# Fitting a minibinder to a ChrR cupin-like domain

How can a small protein grip a surface that is oily in some places and charged in others? The site here, on a ChrR cupin-like domain protein from Burkholderiaceae, mixed tryptophans and prolines with acids, arginines and exposed loop backbone. A partner had to cover the nonpolar groups without depriving the polar ones of hydrogen bonds.

Target sequence: MTHKDIAIHEANAGRRLHTIEEHAWAPMLIEGTRHPGFWIIPIVDDESGAWTSYWMRLDAGAKSLFHTHASTELLFVMDGIYTDQDGTDFSPRQAVTYPAGTSHWSHSREGCTVLVVTNAESTL

Starting sequence of the 93-residue minibinder: MSREVVEEFVDELADILRERGAKVRIRDFQGDLILAAKYKGVPVALVEEKGKIYIFFNFSEENVLILSEDQLDSLEDKFLEKADEVLEEVARS

Modelled complex:
């Protein structure tokens, strides 16, 4: 390992790899209420309020409870189709954003996997 | 259910699983404790909701063990019994 290789290695010291492990899915709760058929794998949960991210999987036929987004949410479809309450489908490689304060329910007819990133709308 | 009681269920189930060779992940997500593991090939997840402990097997809303706060002493026996039932079902499929 050369001197440059050592320096590059130190620059990556805070890097963390997150991978979906299929046995790591856990039931999703929003404000203490379970959303049946929704499963998550946490990636980042920054309690300072900067942001949160997680993978989310919906079983085929899963429907969320009606809920309000506490923070701006970005949702990126990795696999399957994520469907909003108005019937709009989001397909793999599409991203949708929900401003804080918006409310809806969502579902997936055949199941899907998405990446979710949330962000504080205001810092107090 | 108090955070301390949830921690007792999580810690006890983790011990049961680790003693039997399972890899266990315990995470705090938005204030909720989450346990996830793979027990003899079967996914197992524990969460608390509104005073009840839910232990899900094989990602199934129909394969669930539900425990109240006063059932911590019963956790091991009930978990192993349910897990054996699920393992037998998986082995036949």
């Amino acid at each position: 390992m050369t001197h440059k290789d050592i320096a590059i290695h130190e620059a990556n010291a805070g890097r963390r790899l997150h991978t979906i492990e299929e046995h790591a899915w856990a039931p999703m709760l929003i404000e203490g209420t379970r959303h049946p058929g929704f499963w998550i794998i946490p990636i980042v949960d920054d309690e300072s309020g900067a942001w949160t991210s997680y993978w989310m999987r919906l079983d085929a036929g899963a429907k969320s409870l009606f809920h309000t987004h506490a923070s701006t949410e970005l949702l990126f479809v990795m696999d399957g189709i994520y469907t909003d309450q108005d019937g709009t489908d989001f397909s793999p490689r599409q991203a949708v954003t929900y401003p804080a304060g918006t409310s809806h329910w969502s579902h997936s007819r055949e199941g899907c996997t998405v990446l979710v990133v949330t962000n504080a709308e205001s810092t107090l | 259910m108090s955070r301390e009681v949830v921690e007792e269920f999580v810690d006890e189930l983790a011990d049961i699983l680790r003693e039997r060779g399972a890899k266990v992940r315990i995470r705090d997500f938005q204030g909720d404790l989450i346990l996830a593991a793979k027990y003899k090939g079967v996914p197992v997840a524990l969460v608390e909701e509104k005073g009840k402990i839910y232990i899900f097997f094989n990602f199934s809303e129909e394969n669930v063990l539900i425990l109240s706060e006063d059932q911590l002493d019963s956790l091991e026996d009930k978990f192993l019994e349910k897990a054996d039932e699920v393992l037998e079902e998986v082995a036949r499929s």

All structures and binding effects were computed, not measured. Each step altered the best design so far, called the reference, which changed only where stated. Residues belong to the binder unless marked as the target's.

## Step 1: Arg27 to Gln, Gln30 to Asn

Glutamine went in place of Arg27, which lay against target Pro42, and asparagine in place of Gln30, which made a backbone hydrogen bond to target Asp45. The binder bearing both underperformed the reference in the prediction. Gln27 added a hydrogen bond to target Pro42's backbone, but both Asn30 and Phe29 lost touch with target Asp45, which may have outweighed that gain.

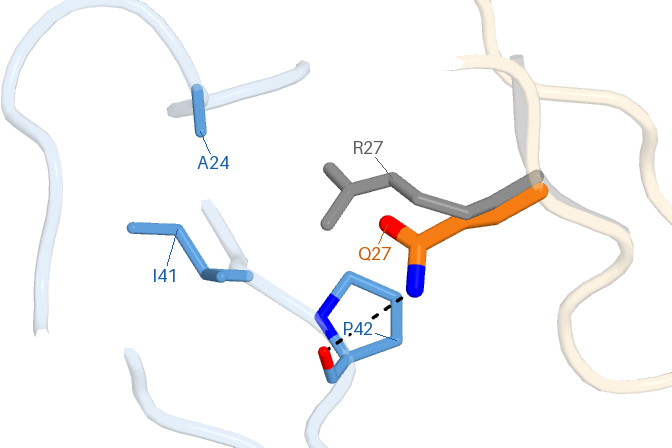
Glutamine in place of Arg27 near target Ala24, Ile41 and Pro42, with the old side chain gray, the new one orange and target residues blue. In every panel, a dashed line is a polar contact in that particular model; the text goes by what most predictions agree on, which may be fewer bonds.

## Step 2: Gln30 to Ser, Glu49 to His

Serine went in place of Gln30, and histidine in place of Glu49, which touched target Leu29 and Thr33 and held target Arg34 by a salt bridge and a bond to its backbone. With these substitutions, predicted affinity fell sharply. No reliable bound arrangement emerged, and either change could have been responsible.

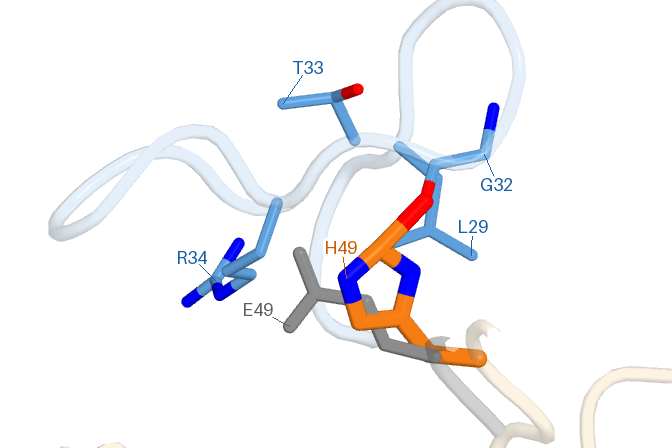
Histidine in place of Glu49 near target Leu29, Thr33 and Arg34.

## Step 3: Ala45 to Gly, Lys50 to Tyr, Tyr54 to Trp

Glycine went in place of Ala45 (against target Ala26 and Pro27), tyrosine in place of Lys50 (hydrogen-bonded to target Thr33), and tryptophan in place of Tyr54 (grazing target Arg34). In their presence, modelled binding appeared essentially unaffected. Tyr50 kept the hydrogen bond and Trp54 settled against target Arg34, while Gly45 made little contact. Gains and losses may have cancelled.

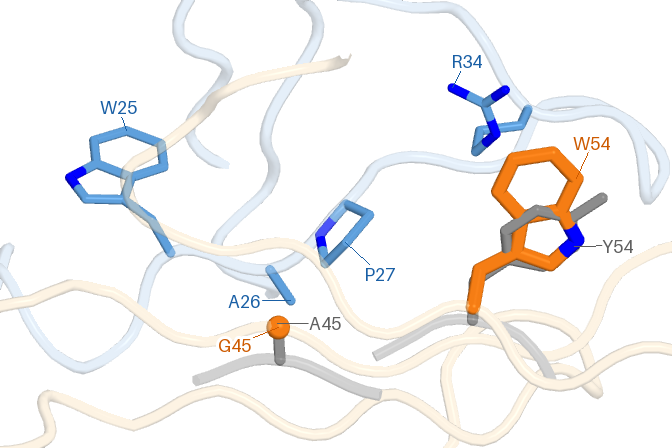
Glycine in place of Ala45 and tryptophan in place of Tyr54, with target Ala26, Pro27 and Arg34.

## Step 4: Gln30 to Arg, Ala37 to Thr, Tyr54 to Phe

Arginine went in place of Gln30, threonine in place of Ala37 (marginally touching target His23), and phenylalanine in place of Tyr54. The computed call was better, and this design became the reference. Arg30 preserved the backbone bond to target Asp45 and reached target Glu121, Phe54 rested against target Arg34, and Thr37 remained peripheral. A long cation plausibly suited that acidic neighbourhood, although no substitution was isolated.

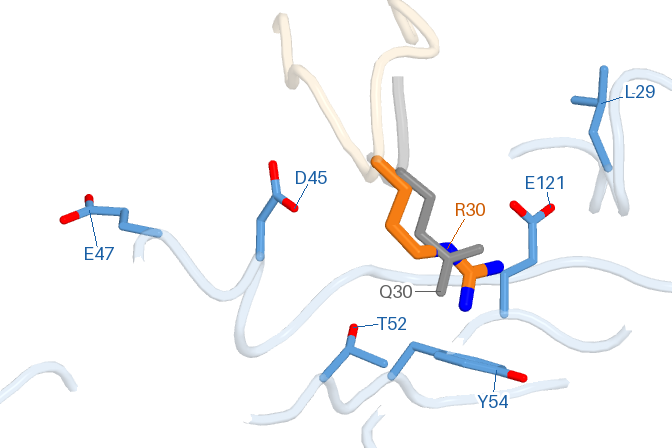
Arginine in place of Gln30 near target Asp45, Glu47 and Glu121.

## Step 5: Ala36 to Phe, Glu49 to Phe, Ser60 to Tyr

Phenylalanine went in place of both Ala36 (against target Ala24) and Glu49 (paired with target Arg34), and tyrosine in place of Ser60 (skimming target Trp39). Relative to the reference, these greatly weakened the predicted association. The binder could not be placed with confidence; the rings may have crowded the interface, besides removing a charge pair.

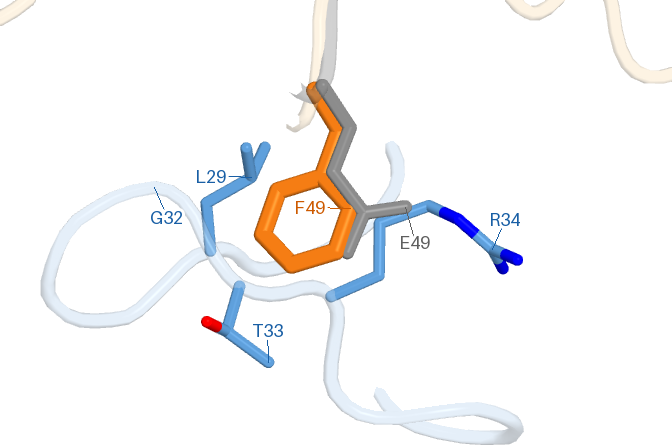
Phenylalanine in place of Glu49, laid onto the reference pose near target Leu29, Thr33 and Arg34.

## Step 6: Ile34 to Asp, Lys38 to Arg

Aspartate went in place of Ile34, which met target Ala26, and arginine in place of Lys38, which lay against target His23. A binder carrying both was expected to lose much of its affinity. Its position became uncertain. The aspartate seemed the likelier cause, since a carboxylate pays heavily for leaving water to face nonpolar groups.

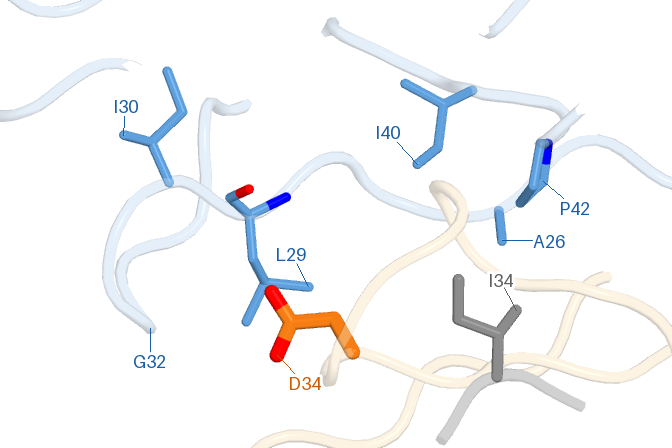
Aspartate in place of Ile34, laid onto the reference pose near target Ala26, Leu29 and Ile40.

## Step 7: Arg25 to Lys

Lysine went in place of Arg25, which formed a salt bridge with target Glu21. The binder bearing it was predicted to perform like the reference. Lys25 scarcely reached the glutamate, suggesting that this bridge contributed little, as often happens when water competes for the charges.

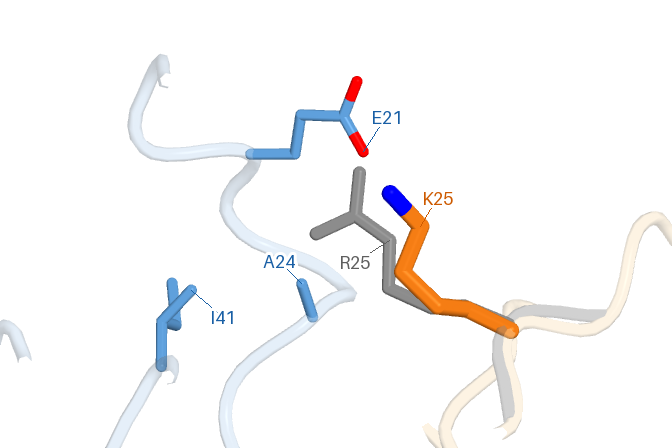
Lysine in place of Arg25 near target Glu21, Ala24 and Ile41.

## Step 8: Arg25 to Leu, Asp28 to Ile, Glu49 to Arg

Leucine went in place of Arg25, isoleucine in place of Asp28 (just reaching target Asp45), and arginine in place of Glu49. With these, computed affinity dropped steeply, and no dependable complex was found. Arg49 would have put a positive charge beside target Arg34, a plausible but unisolated cause.

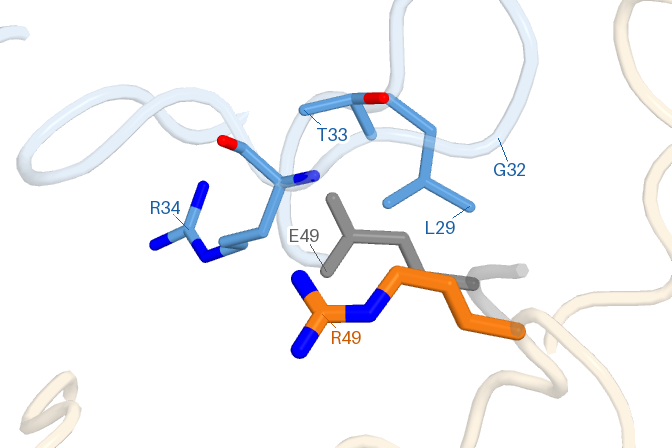
Arginine in place of Glu49 near target Leu29, Thr33 and Arg34.

## Step 9: Ile34 to Leu, Thr37 to Ser, Glu48 to Arg

Leucine went in place of Ile34 (against target Ala26), serine in place of Thr37 (grazing target His23), and arginine in place of Glu48 (grazing target Leu29). In their presence, modelled binding appeared greatly diminished. Leu34 kept its contact and Ser37 gained a backbone bond to target His23, but Glu49 and Lys50 both lost target Thr33. The contacts did not readily explain so large a drop.

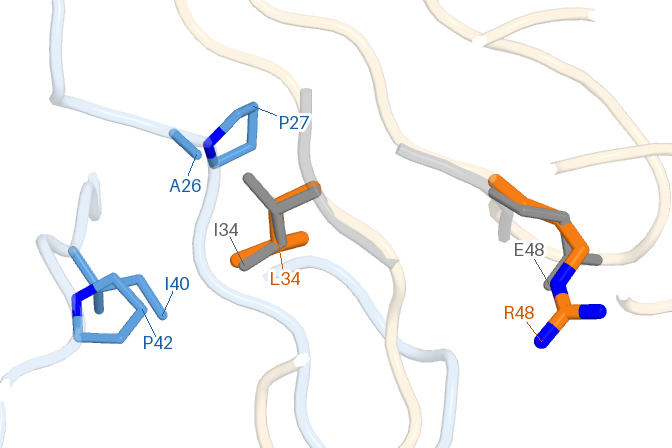
Leucine in place of Ile34 and arginine in place of Glu48, with target Ala26, Pro27 and Ile40.

## Step 10: Phe59 to Tyr, Ser60 to Pro, Glu61 to Lys

Tyrosine went in place of Phe59 (against target Trp25 and Trp39), proline in place of Ser60, and lysine in place of Glu61, which formed a salt bridge with target Arg34, touched target Pro36 and bonded to target Gly37's backbone. The computed call was much worse. Tyr59 kept both tryptophans and bonded to target Trp25's backbone, and Pro60 met target Asp59, but Lys61 found no lasting partner. Losing the glutamate's contacts probably mattered, though proline could also have strained the loop.

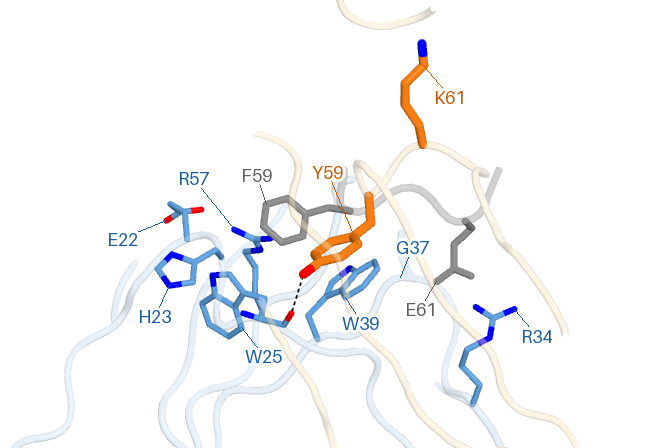
Tyrosine in place of Phe59 and lysine in place of Glu61, with target Trp25, Arg34, Gly37 and Trp39.

## Step 11: Glu49 to Ala, Phe59 to Tyr, Glu61 to Gln

Alanine went in place of Glu49, tyrosine in place of Phe59, and glutamine in place of Glu61, removing both acidic partners of target Arg34. Relative to the reference, this severely weakened the predicted association, leaving no trustworthy structure. Lost charge pairing was a natural explanation, but Tyr59, shared with the previous step, could not be excluded.

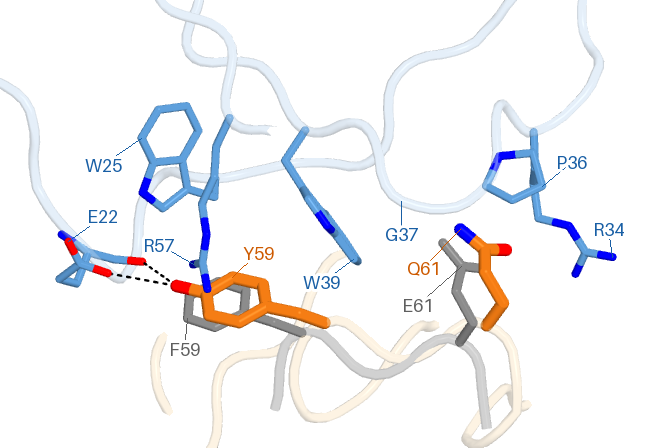
Tyrosine in place of Phe59 and glutamine in place of Glu61, with target Trp25, Arg34, Pro36 and Trp39.

## Step 12: Phe29 to His

Histidine went in place of Phe29, which nestled among target Ile40, Pro42, Asp45 and Tyr54. The binder carrying it was expected to lose affinity. His29 kept these neighbours except the aspartate, while Phe54 lost target Arg34 and Phe59 traded target Trp39 for target Glu22. The smaller, more polar ring probably suited this largely hydrophobic patch less well.

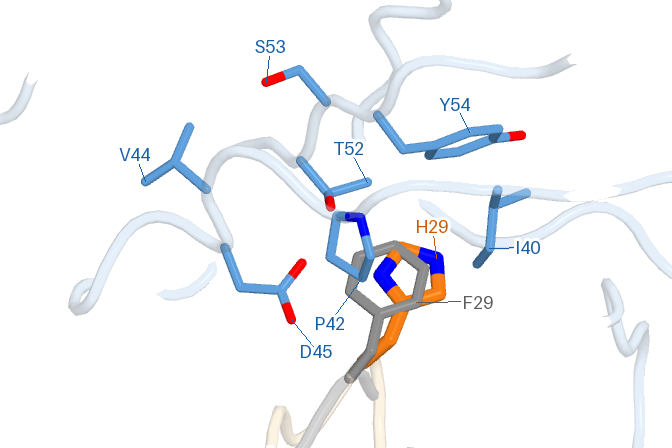
Histidine in place of Phe29 near target Ile40, Pro42, Asp45 and Tyr54.

## Step 13: Asp32 to Glu, Lys38 to Glu, Ser60 to Ala

Glutamate went in place of both Asp32 (brushing target Leu29) and Lys38 (against target His23), and alanine in place of Ser60 (brushing target Trp39). The binder bearing these matched the reference in the prediction. Glu32 had no stable contact, Ala60 stayed marginal, and Glu38 still lay against target His23, so that contact apparently needed no particular charge.

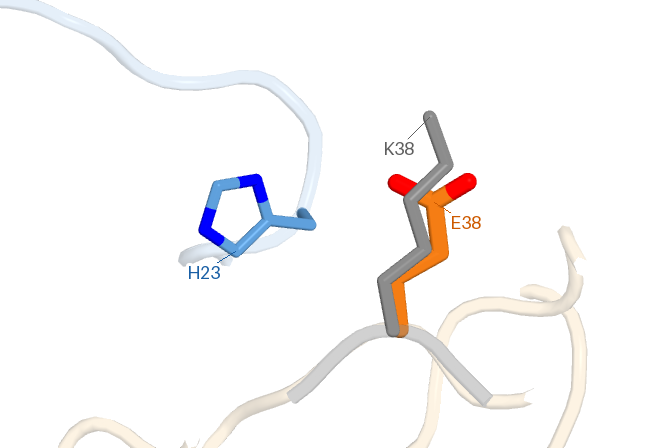
Glutamate in place of Lys38 beside target His23.

## Step 14: Ala45 to Ile

Isoleucine went in place of Ala45, which sat against target Ala26. With this single substitution, predicted affinity fell drastically, and no credible binding mode remained. Since glycine had been tolerated, the likely problem was a branched side chain too bulky for a close approach.

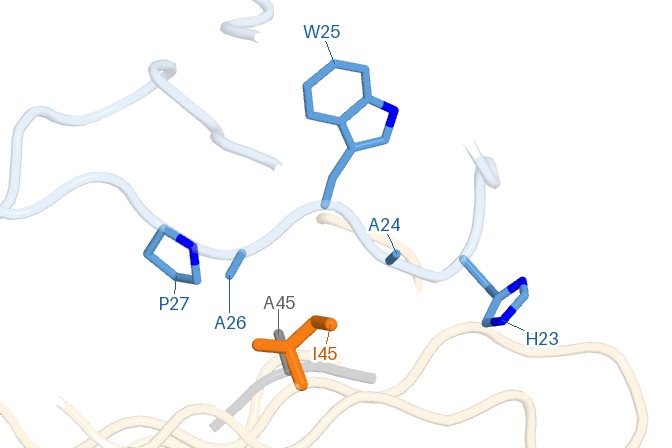
Isoleucine in place of Ala45 near target Trp25, Ala26 and Pro27.

## Step 15: Asp28 to Glu, Lys50 to Phe, Ser60 to Tyr

Glutamate went in place of Asp28, phenylalanine in place of Lys50 (hydrogen-bonded to target Thr33), and tyrosine in place of Ser60. In their presence, modelled binding appeared much diminished. Glu28 and Tyr60 remained marginal. Phe50 touched target Gly32 and Thr33 without a hydrogen bond, while Val47 lost target Leu29 and Glu49 lost target Thr33. The tolerated Tyr50 had kept that bond, hinting that a polar tip mattered.

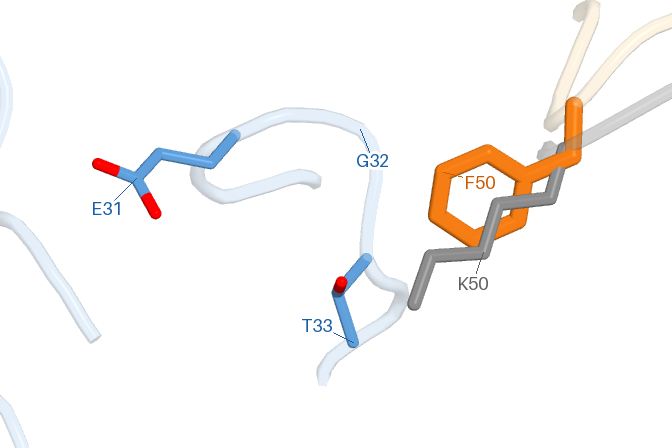
Phenylalanine in place of Lys50 near target Glu31, Gly32 and Thr33.

## Step 16: Phe29 to Tyr, Glu49 to Asp

Tyrosine went in place of Phe29 (on the patch around target Ile40), and aspartate in place of Glu49 (bonded to target Arg34). The computed call was far worse, with no well-defined complex. The hydroxyl may have fitted poorly, or the shorter acid may have fallen short of its partner.

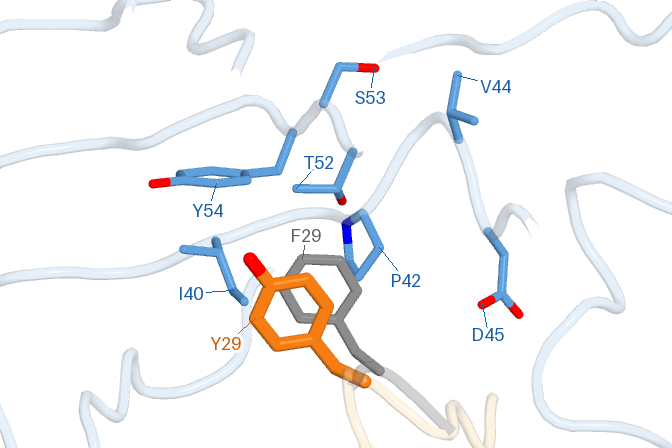
Tyrosine in place of Phe29 near target Ile40, Pro42, Asp45 and Tyr54.

## Step 17: Ala45 to Ser, Phe56 to Tyr

Serine went in place of Ala45 (against target Ala26), and tyrosine in place of Phe56 (against target Pro27, Arg34 and Trp39). Together they strengthened the predicted association and were carried into the reference. Ser45, still small, met target Pro27. Tyr56 kept its nonpolar neighbours and hydrogen-bonded to target Arg34, which lost its salt bridge with Glu49 and its contact with Phe54. The new bond may have helped, but neither substitution was tested alone.

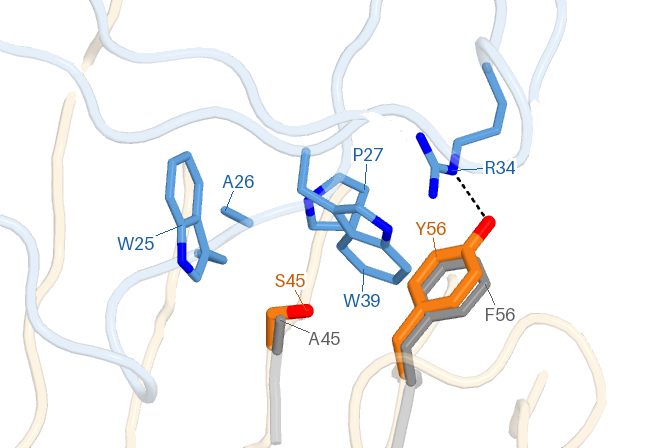
Tyrosine in place of Phe56 and serine in place of Ala45, with target Ala26, Pro27, Arg34 and Trp39.

## Step 18: Phe59 to Ile

Isoleucine went in place of Phe59, which touched target Trp25, Trp39 and Arg57. The binder carrying it was expected to gain affinity, and became the reference. Ile59 kept those neighbours, Glu61 reached target Trp39, and Lys38 exchanged target His23 for a bond to target Glu21's backbone. Arg25's salt bridge and Ser45's contact with target Pro27 disappeared. A more compact hydrophobe perhaps let the loop settle better.

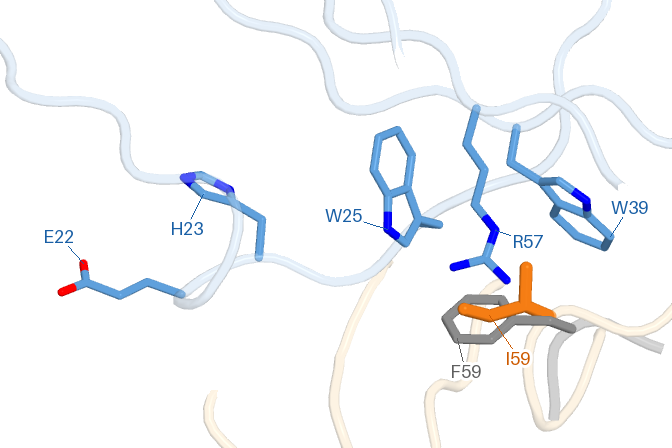
Isoleucine in place of Phe59 near target Trp25, Trp39 and Arg57.

## What this target wants from a binder

The best design combined Arg30, Thr37, Ser45, Phe54, Tyr56 and Ile59. Its interface was modelled confidently, and it was predicted to bind far better than the start.

Final sequence: MSREVVEEFVDELADILRERGAKVRIRDFRGDLILATKYKGVPVSLVEEKGKIFIYFNISEENVLILSEDQLDSLEDKFLEKADEVLEEVARS

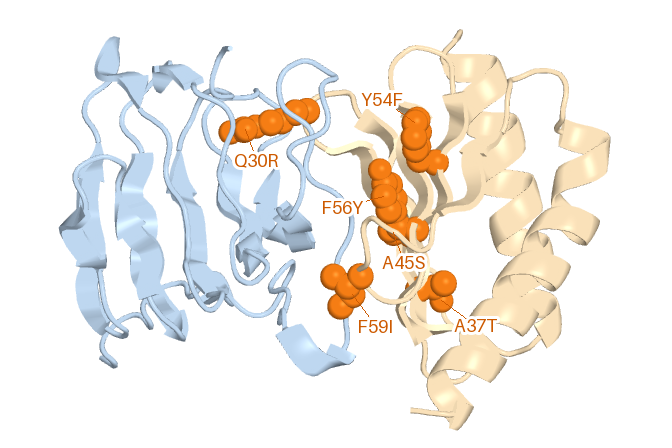
The final complex, with the target pale blue, the binder pale orange and side chains that differ from the start as orange spheres.

The predictions favored nonpolar coverage: phenylalanine at 29 on target Ile40, Pro42 and Tyr54, and isoleucine at 59 against target Trp25 and Trp39. Between them, Val47 and Tyr56 covered target Pro27, and position 45 needed to stay small.

They also favored glutamates at 49 and 61 around target Arg34, although these were only ever changed alongside other residues. Every Glu49 variant lost a well-defined complex, yet its salt bridge proved dispensable, so its reach to the target's backbone may have mattered more. More tentatively, position 50 suited a hydrogen-bonding side chain, 30 an arginine near target Glu121, and 34 its original isoleucine.

The clearest things to avoid, by these predictions, were bulk at 45 and a polar ring at 29, followed by the loss of either glutamate. Positions 25 and 38 tolerated some change.